Researcher: The target is a bacterial MoaF-like domain-containing protein: MFKYNGKAIVVDYENGYLFQIDYLSDSELKFTSLKERTDGGPMTETETYFYKELADDIFFVNWVEEAGVVVSQILDFNKMEVDTFMTWDQEAARGGRGHLVNHGVIRFPE

The starting design is a 94-residue minibinder: DEELEEALEAQEEGLDEVKAEQARIHKEFPGVDKKIVYNAYLSLLAAVQNPSAEAVENARSGFEKVQEEVGSDEVEDLIEAAEEVFEALLELAR

Folding the sequences together gives this model.
Amino acid sequence: MFKYNGKAIVVDYENGYLFQIDYLSDSELKFTSLKERTDGGPMTETETYFYKELADDIFFVNWVEEAGVVVSQILDFNKMEVDTFMTWDQEAARGGRGHLVNHGVIRFPE
Amino acid sequence: DEELEEALEAQEEGLDEVKAEQARIHKEFPGVDKKIVYNAYLSLLAAVQNPSAEAVENARSGFEKVQEEVGSDEVEDLIEAAEEVFEALLELAR
């Protein structure tokens, strides 16, 4: 069972993205942008996620979004930090896949 | 250091213009394929994080797809804003 099932976090990324993530079950989460989005990405979406506990309170969490964006996160609740790899279809890029990495901090919502 | 600061300011201003133009496009053309616009923006953010000629070319190709989807006249200001960011990124990559 995912340790934070039934709980929520806020991930505050260095690149300016700000999301709340609600863990609805062991296999479903919902992200919600806490800022207006002008990039065309969804304000909220429910995802099937896959996780593994790598060490005490450090989780590898993964999902595929409806638009085909793949998100992989390392959530470190000891440091309250997140490191995220995102990838999407980008024909001109190596392997036809664009990517970015994003570091941020985790907090629990009020 | 002055040239670096000017390039960073140009990048920031250009990014703000890209965001404003994307918001306008979604408002004026609500039928646009949001995935194409989103992927172009993500490619631009990737180039901002790690400036290089290759990253700029990848991002430019994403905006070319937006242009194909919406129409050249309709996205002229978006493309101009993106090209300003690309110019700044190429300076930062030197």

Where does it sit?

Modeller: Binder helix 2 lies against target strand residues, including Y17, V69, M86 and W88, while helices 1 and 2 meet the target loop around T38, D39 and G40. Every structure and outcome here is a computed estimate, with nothing measured. Each mutant is compared with the reference, the best design so far.

Researcher: With K19E and K34E, does the binder become less sticky?

Modeller: Yes, it is predicted to be less sticky. E19 gains packing on target T38, but position 34 nearly lets go of target G40, and binder A23 and H26 lose the same loop. Added negative charge may suit this acidic region poorly.

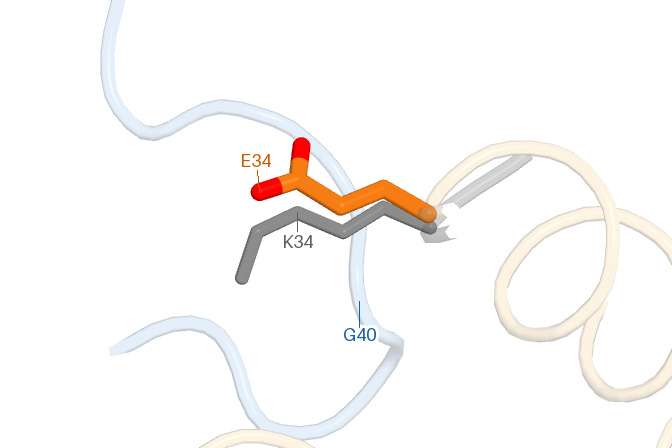
K34E beside target G40, with the old side chain gray, the new one orange and the target blue. These views use one predicted model apiece and draw its polar contacts as dashes; the text follows the consensus of the predictions, so the two can differ.

Researcher: Do H26I, F29L and Y38R improve binding, or are they a liability?

Modeller: They improve predicted binding, making this the reference. On helix 2, R38 gives up tyrosine's hydrogen bond to target R37 but forms a salt bridge with target E65, which plausibly outweighs having R37's positive charge nearby. I26 packs on target G40 as histidine does, and loop residue 29 has no stable contact either way. The credit cannot be divided.

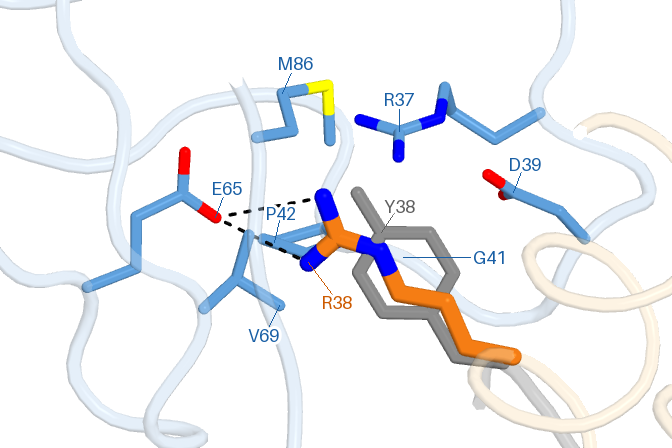
Y38R among target R37, D39, E65 and V69.

Researcher: If we swap in Q22I and A23I, does the binder hold on differently?

Modeller: Yes, it is expected to hold better, and both carry forward. On helix 1, position 22 trades a hydrogen bond to the target T38 backbone for packing on target D39, while I23 reaches target E36 as well as T38. Binder R38 adds a salt bridge to D39. Branched hydrocarbon side chains seem to fit the loop's nonpolar atoms well.

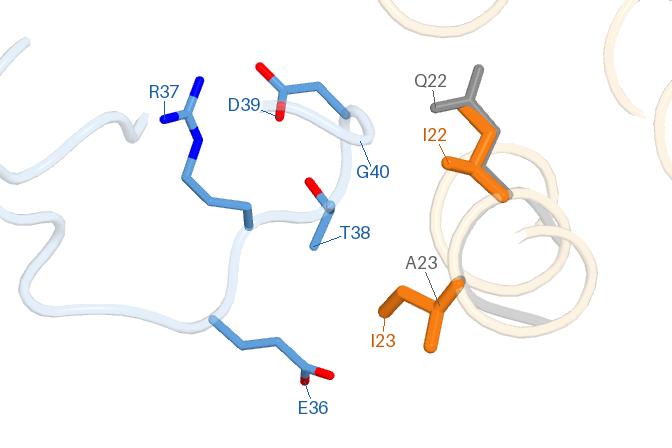
Q22I and A23I against target E36, T38 and D39.

Researcher: Before I order V37E with S43N, does it hurt binding?

Modeller: Yes, predicted binding suffers badly. The mutant has no reliable placement, so its contacts are unknown. In the reference, helix 2's S43 hydrogen-bonds to target W88 and Q90, and V37 only grazes target D39. Asparagine might disrupt those bonds, or glutamate might repel D39.

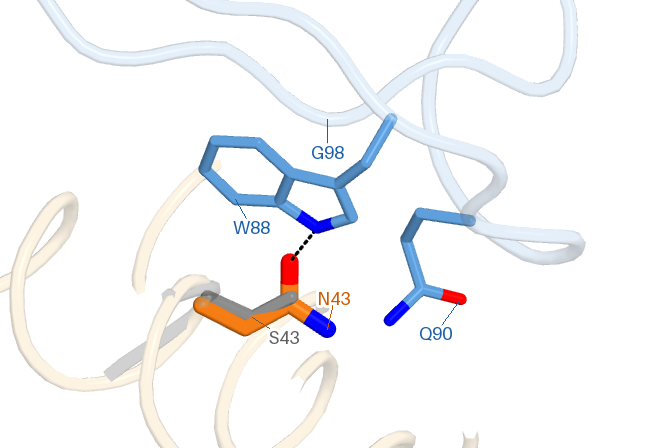
S43N with target W88 and Q90.

Researcher: True or false: I22F with Y41W would favor binding.

Modeller: False; the prediction strongly disfavors it. F22 loses isoleucine's packing on target D39 and just brushes target T38. On helix 2, W41 packs on D39 as tyrosine does, but binder A46 leaves target W88. The larger rings may displace the helices.

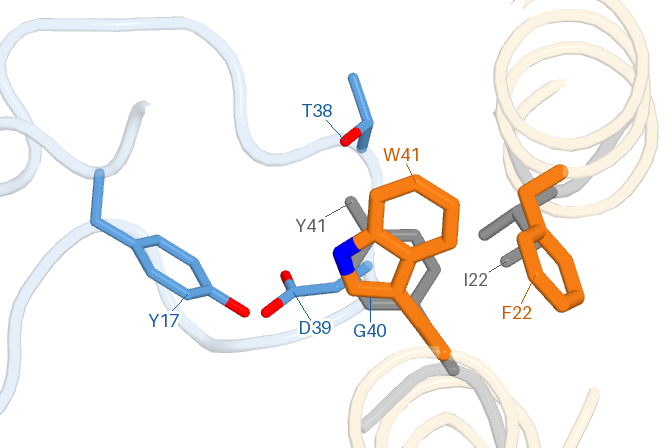
Y41W and I22F near target T38 and D39.

Researcher: Is binding preserved, improved or reduced following Q11A and K19G?

Modeller: Improved, in the prediction, so this becomes the reference. Both sit on helix 1, where position 11 makes no lasting contact and G19 largely surrenders lysine's packing on target T38. Binder I22 now packs on T38, Y41 hydrogen-bonds to it, and Q49 bonds to target N15. Removing the lysine may let the loop settle closer, though Q11A could contribute.

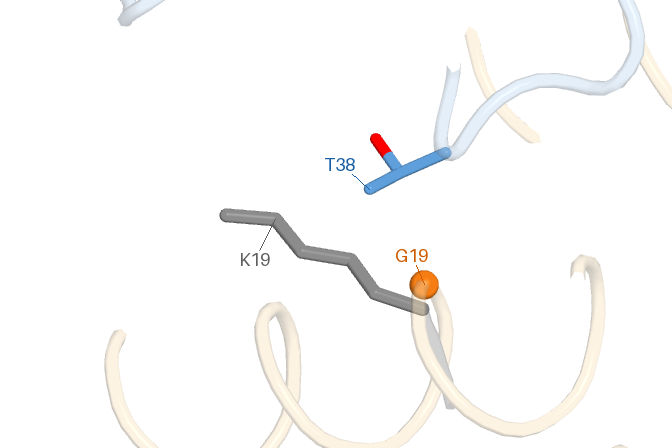
K19G beside target T38.

Researcher: Do A7L and S61A make the binder less sticky?

Modeller: No, it is modelled as about equally sticky, so the reference stays. Position 7 on helix 1 has no stable target contact, and position 61 on helix 3 only skims target A92 with either side chain.

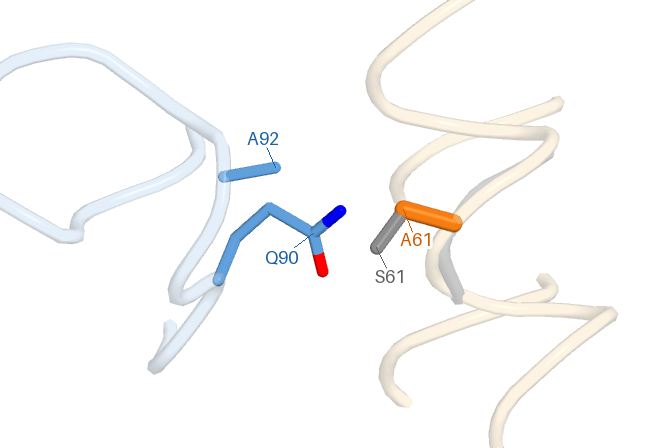
S61A near target Q90 and A92.

Researcher: Is S61A with D1S an improvement or a liability?

Modeller: Neither; it is predicted to be neutral and is not kept. The binder's first residue stays unengaged, and A61 again just skims target A92, suggesting that the serine hydroxyl matters little.

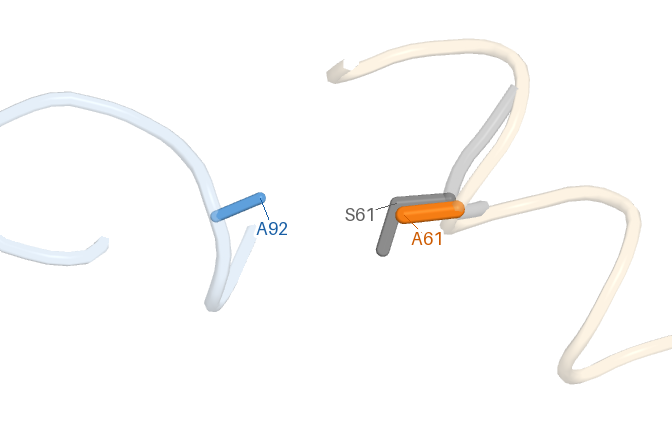
S61A beside target A92.

Researcher: With G31K and D33S, does the binder hold on any differently?

Modeller: Not really; the expected hold is much the same, and the reference stands. Neither loop position starts with a steady contact. K31 gains a salt bridge with target E66, but an exposed ion pair competes with water and may add little.

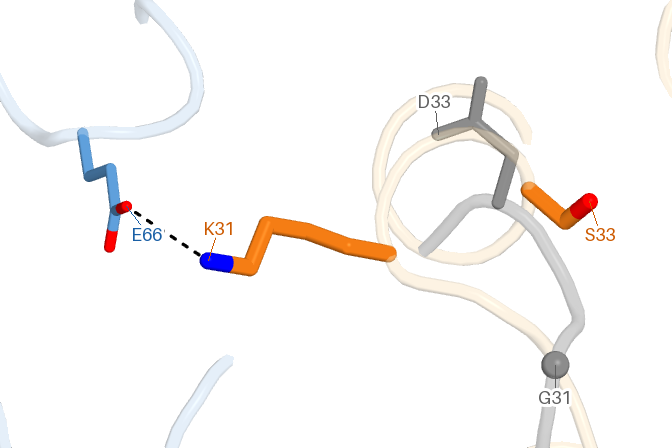
G31K and D33S near target E66, with the old binder laid onto the new pose.

Researcher: Would ordering R38W with N39H cost us binding?

Modeller: Yes, predicted binding suffers. W38 hydrogen-bonds to target D39 and spreads over target G40, G41 and P42, but loses the salt bridges to D39 and E65. Its neighbor H39 still packs on target W88, though its hydrogen bond moves from the target D89 backbone to that of A67. Broader packing may not replace charge pairing.

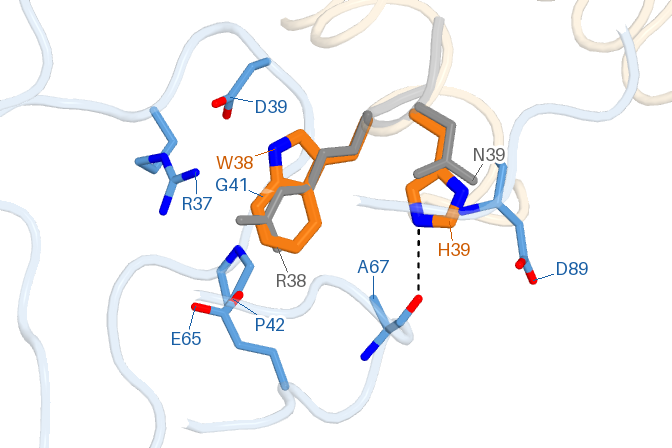
R38W and N39H among target D39, P42, E65, A67 and D89.

Researcher: True or false: relative to the reference, I22T with R38Y would favor binding.

Modeller: False; it is expected to disfavor binding. The smaller, more polar T22 keeps target D39 but loses T38. Y38 regains its hydrogen bond to target R37 at the cost of both salt bridges. Either loss could matter.

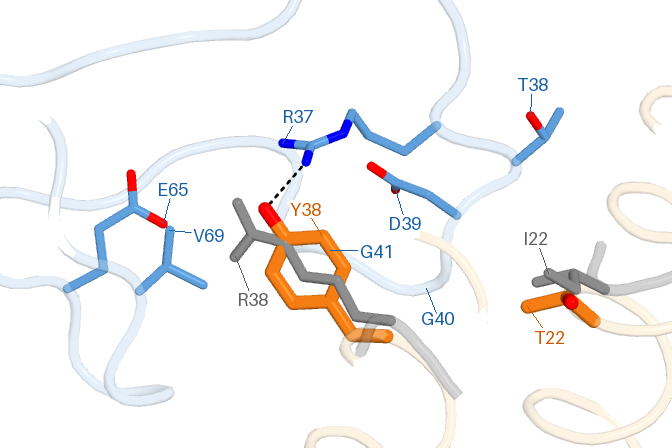
R38Y and I22T near target R37, T38, D39 and E65.

Researcher: Do Y41R and K65W preserve, improve or reduce binding?

Modeller: They sharply reduce predicted binding. The local contacts do not explain it: R41 keeps tyrosine's bond to target T38 and packing on D39, and helix 3's position 65 has no steady contact before or after. Binder I26 loses target G40, and L45 loses target N15 and L100, hinting at a wider shift.

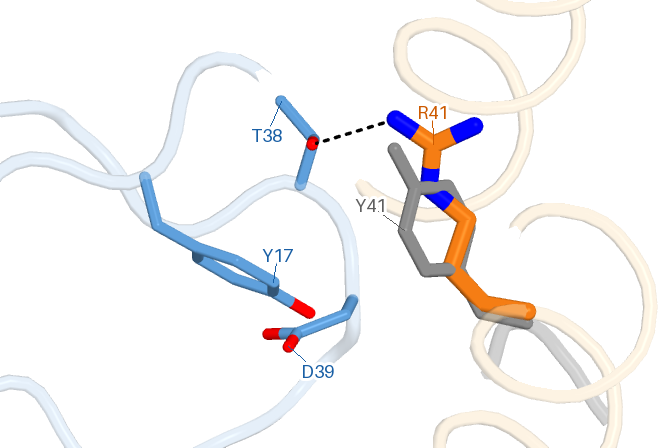
Y41R near target Y17, T38 and D39.

Researcher: With R38Y and Y41Q, does the binder become less sticky?

Modeller: Yes, the model has it less sticky. Y38 packs widely and hydrogen-bonds to target R37 and E65, but a neutral ring cannot form arginine's salt bridges. Q41 stays on target D39 without the bond to T38. Once more, the missing charge is a plausible cause, though not an isolated one.

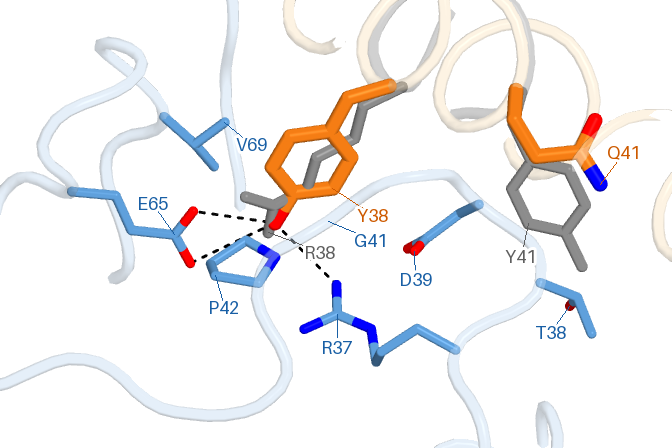
R38Y and Y41Q among target R37, T38, D39 and E65.

Researcher: Are G19Y, N39L and Y41T a benefit or a liability?

Modeller: A large predicted liability. Y19 packs on target T38, while binder I22 and T41 lose their positions' contacts with it. L39 keeps target W88, but its hydrocarbon side chain cannot hydrogen-bond to the target D89 backbone. Binder R38 also loses its bridge to target D39, so several causes are possible.

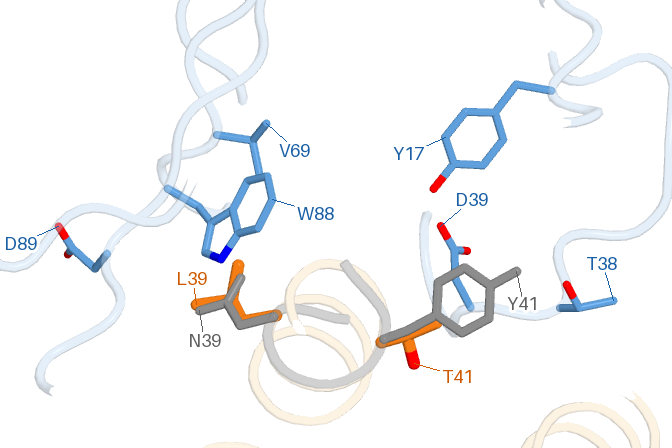
N39L and Y41T near target T38, D39, W88 and D89.

Researcher: If we swap in I22F and N39S, does the hold change?

Modeller: Yes, the binder is predicted to lose hold. F22 again fails to pack on the target loop. S39 keeps the bond to target D89 but loses W88, as do binder S43 and A46. Asparagine may suit position 39 because it reaches both partners.

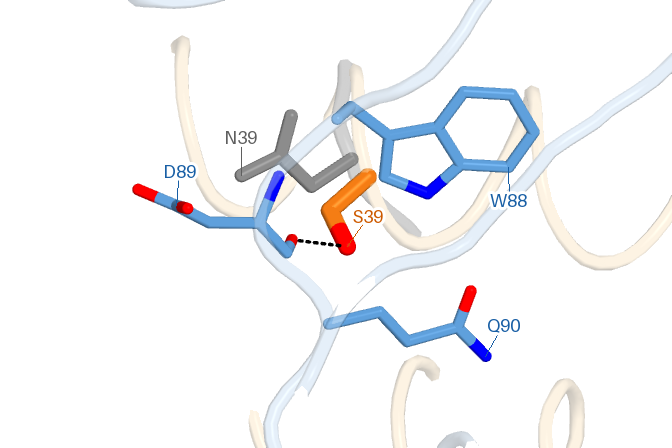
N39S near target W88, D89 and Q90.

Researcher: Before E5R, E6A and N50D go on the order sheet, do they hurt binding?

Modeller: No, they are essentially neutral in the prediction, and the reference is unchanged. The two helix 1 positions and loop position 50 make no stable target contact before or after, which probably explains the tolerance.

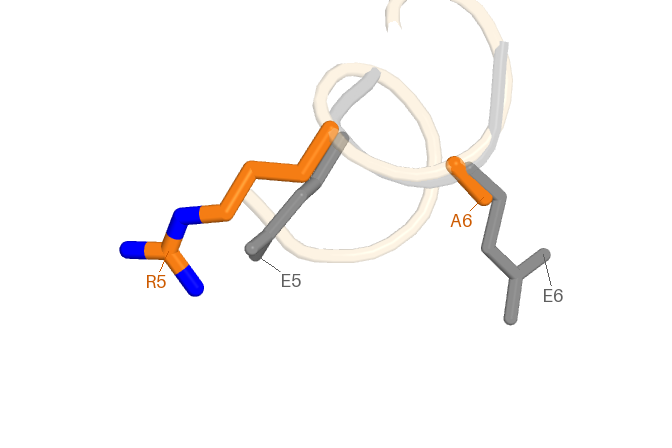
E5R and E6A, with no target residue close enough to draw.

Researcher: True or false: I22A with A59T would favor binding.

Modeller: False; predicted binding falls steeply. A22 loses target T38 and D39, and binder I23 and R38 shed packing too. Position 59 on helix 3 only brushes target Q90 either way. Alanine seems too short to support the loop, although T59 could disturb the binder itself.

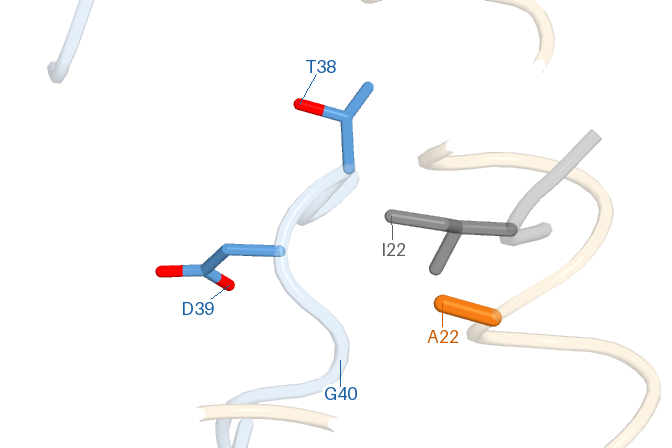
I22A beside target T38, D39 and G40.

Researcher: Which design comes out best?

Modeller: The one carrying substitutions Q11A, K19G, Q22I, A23I, H26I, F29L and Y38R: DEELEEALEAAEEGLDEVGAEIIRIIKELPGVDKKIVRNAYLSLLAAVQNPSAEAVENARSGFEKVQEEVGSDEVEDLIEAAEEVFEALLELAR

It is predicted to bind far better than the start, with a confidently modelled interface.

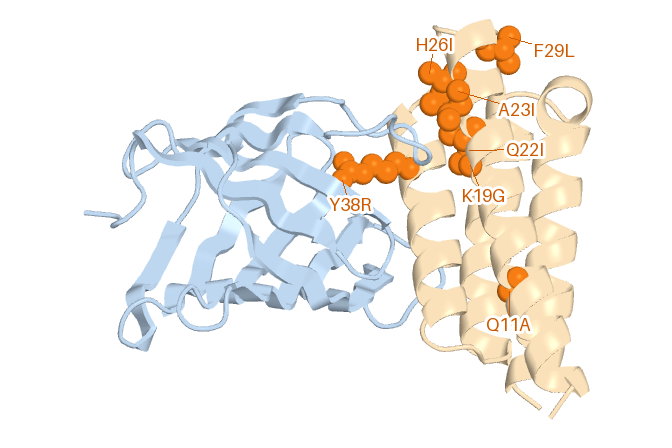
The final complex, with the target pale blue, the binder pale orange and side chains that differ from the start as orange spheres.

Researcher: What does this target want from a binder?

Modeller: The predictions favor branched nonpolar side chains at binder 22, 23 and 26 against the target's E36 to G40 loop, perhaps with little bulk at 19. They favor arginine at 38, pairing with target D39 and E65, and tyrosine at 41, bonding to target T38.

Around target W88, the best design keeps nonpolar L42 and A46 for packing and compact polar N39 and S43 for hydrogen bonds. Binder K35 pairs with target D89, L45 packs on target Y17 and L100, and Q49 bonds to target N15 and V101.

The predictions argue against aromatic rings in place of R38, phenylalanine or smaller residues in place of I22, and replacing N39 or Y41. Every mutant changes several positions, so these preferences are inferences.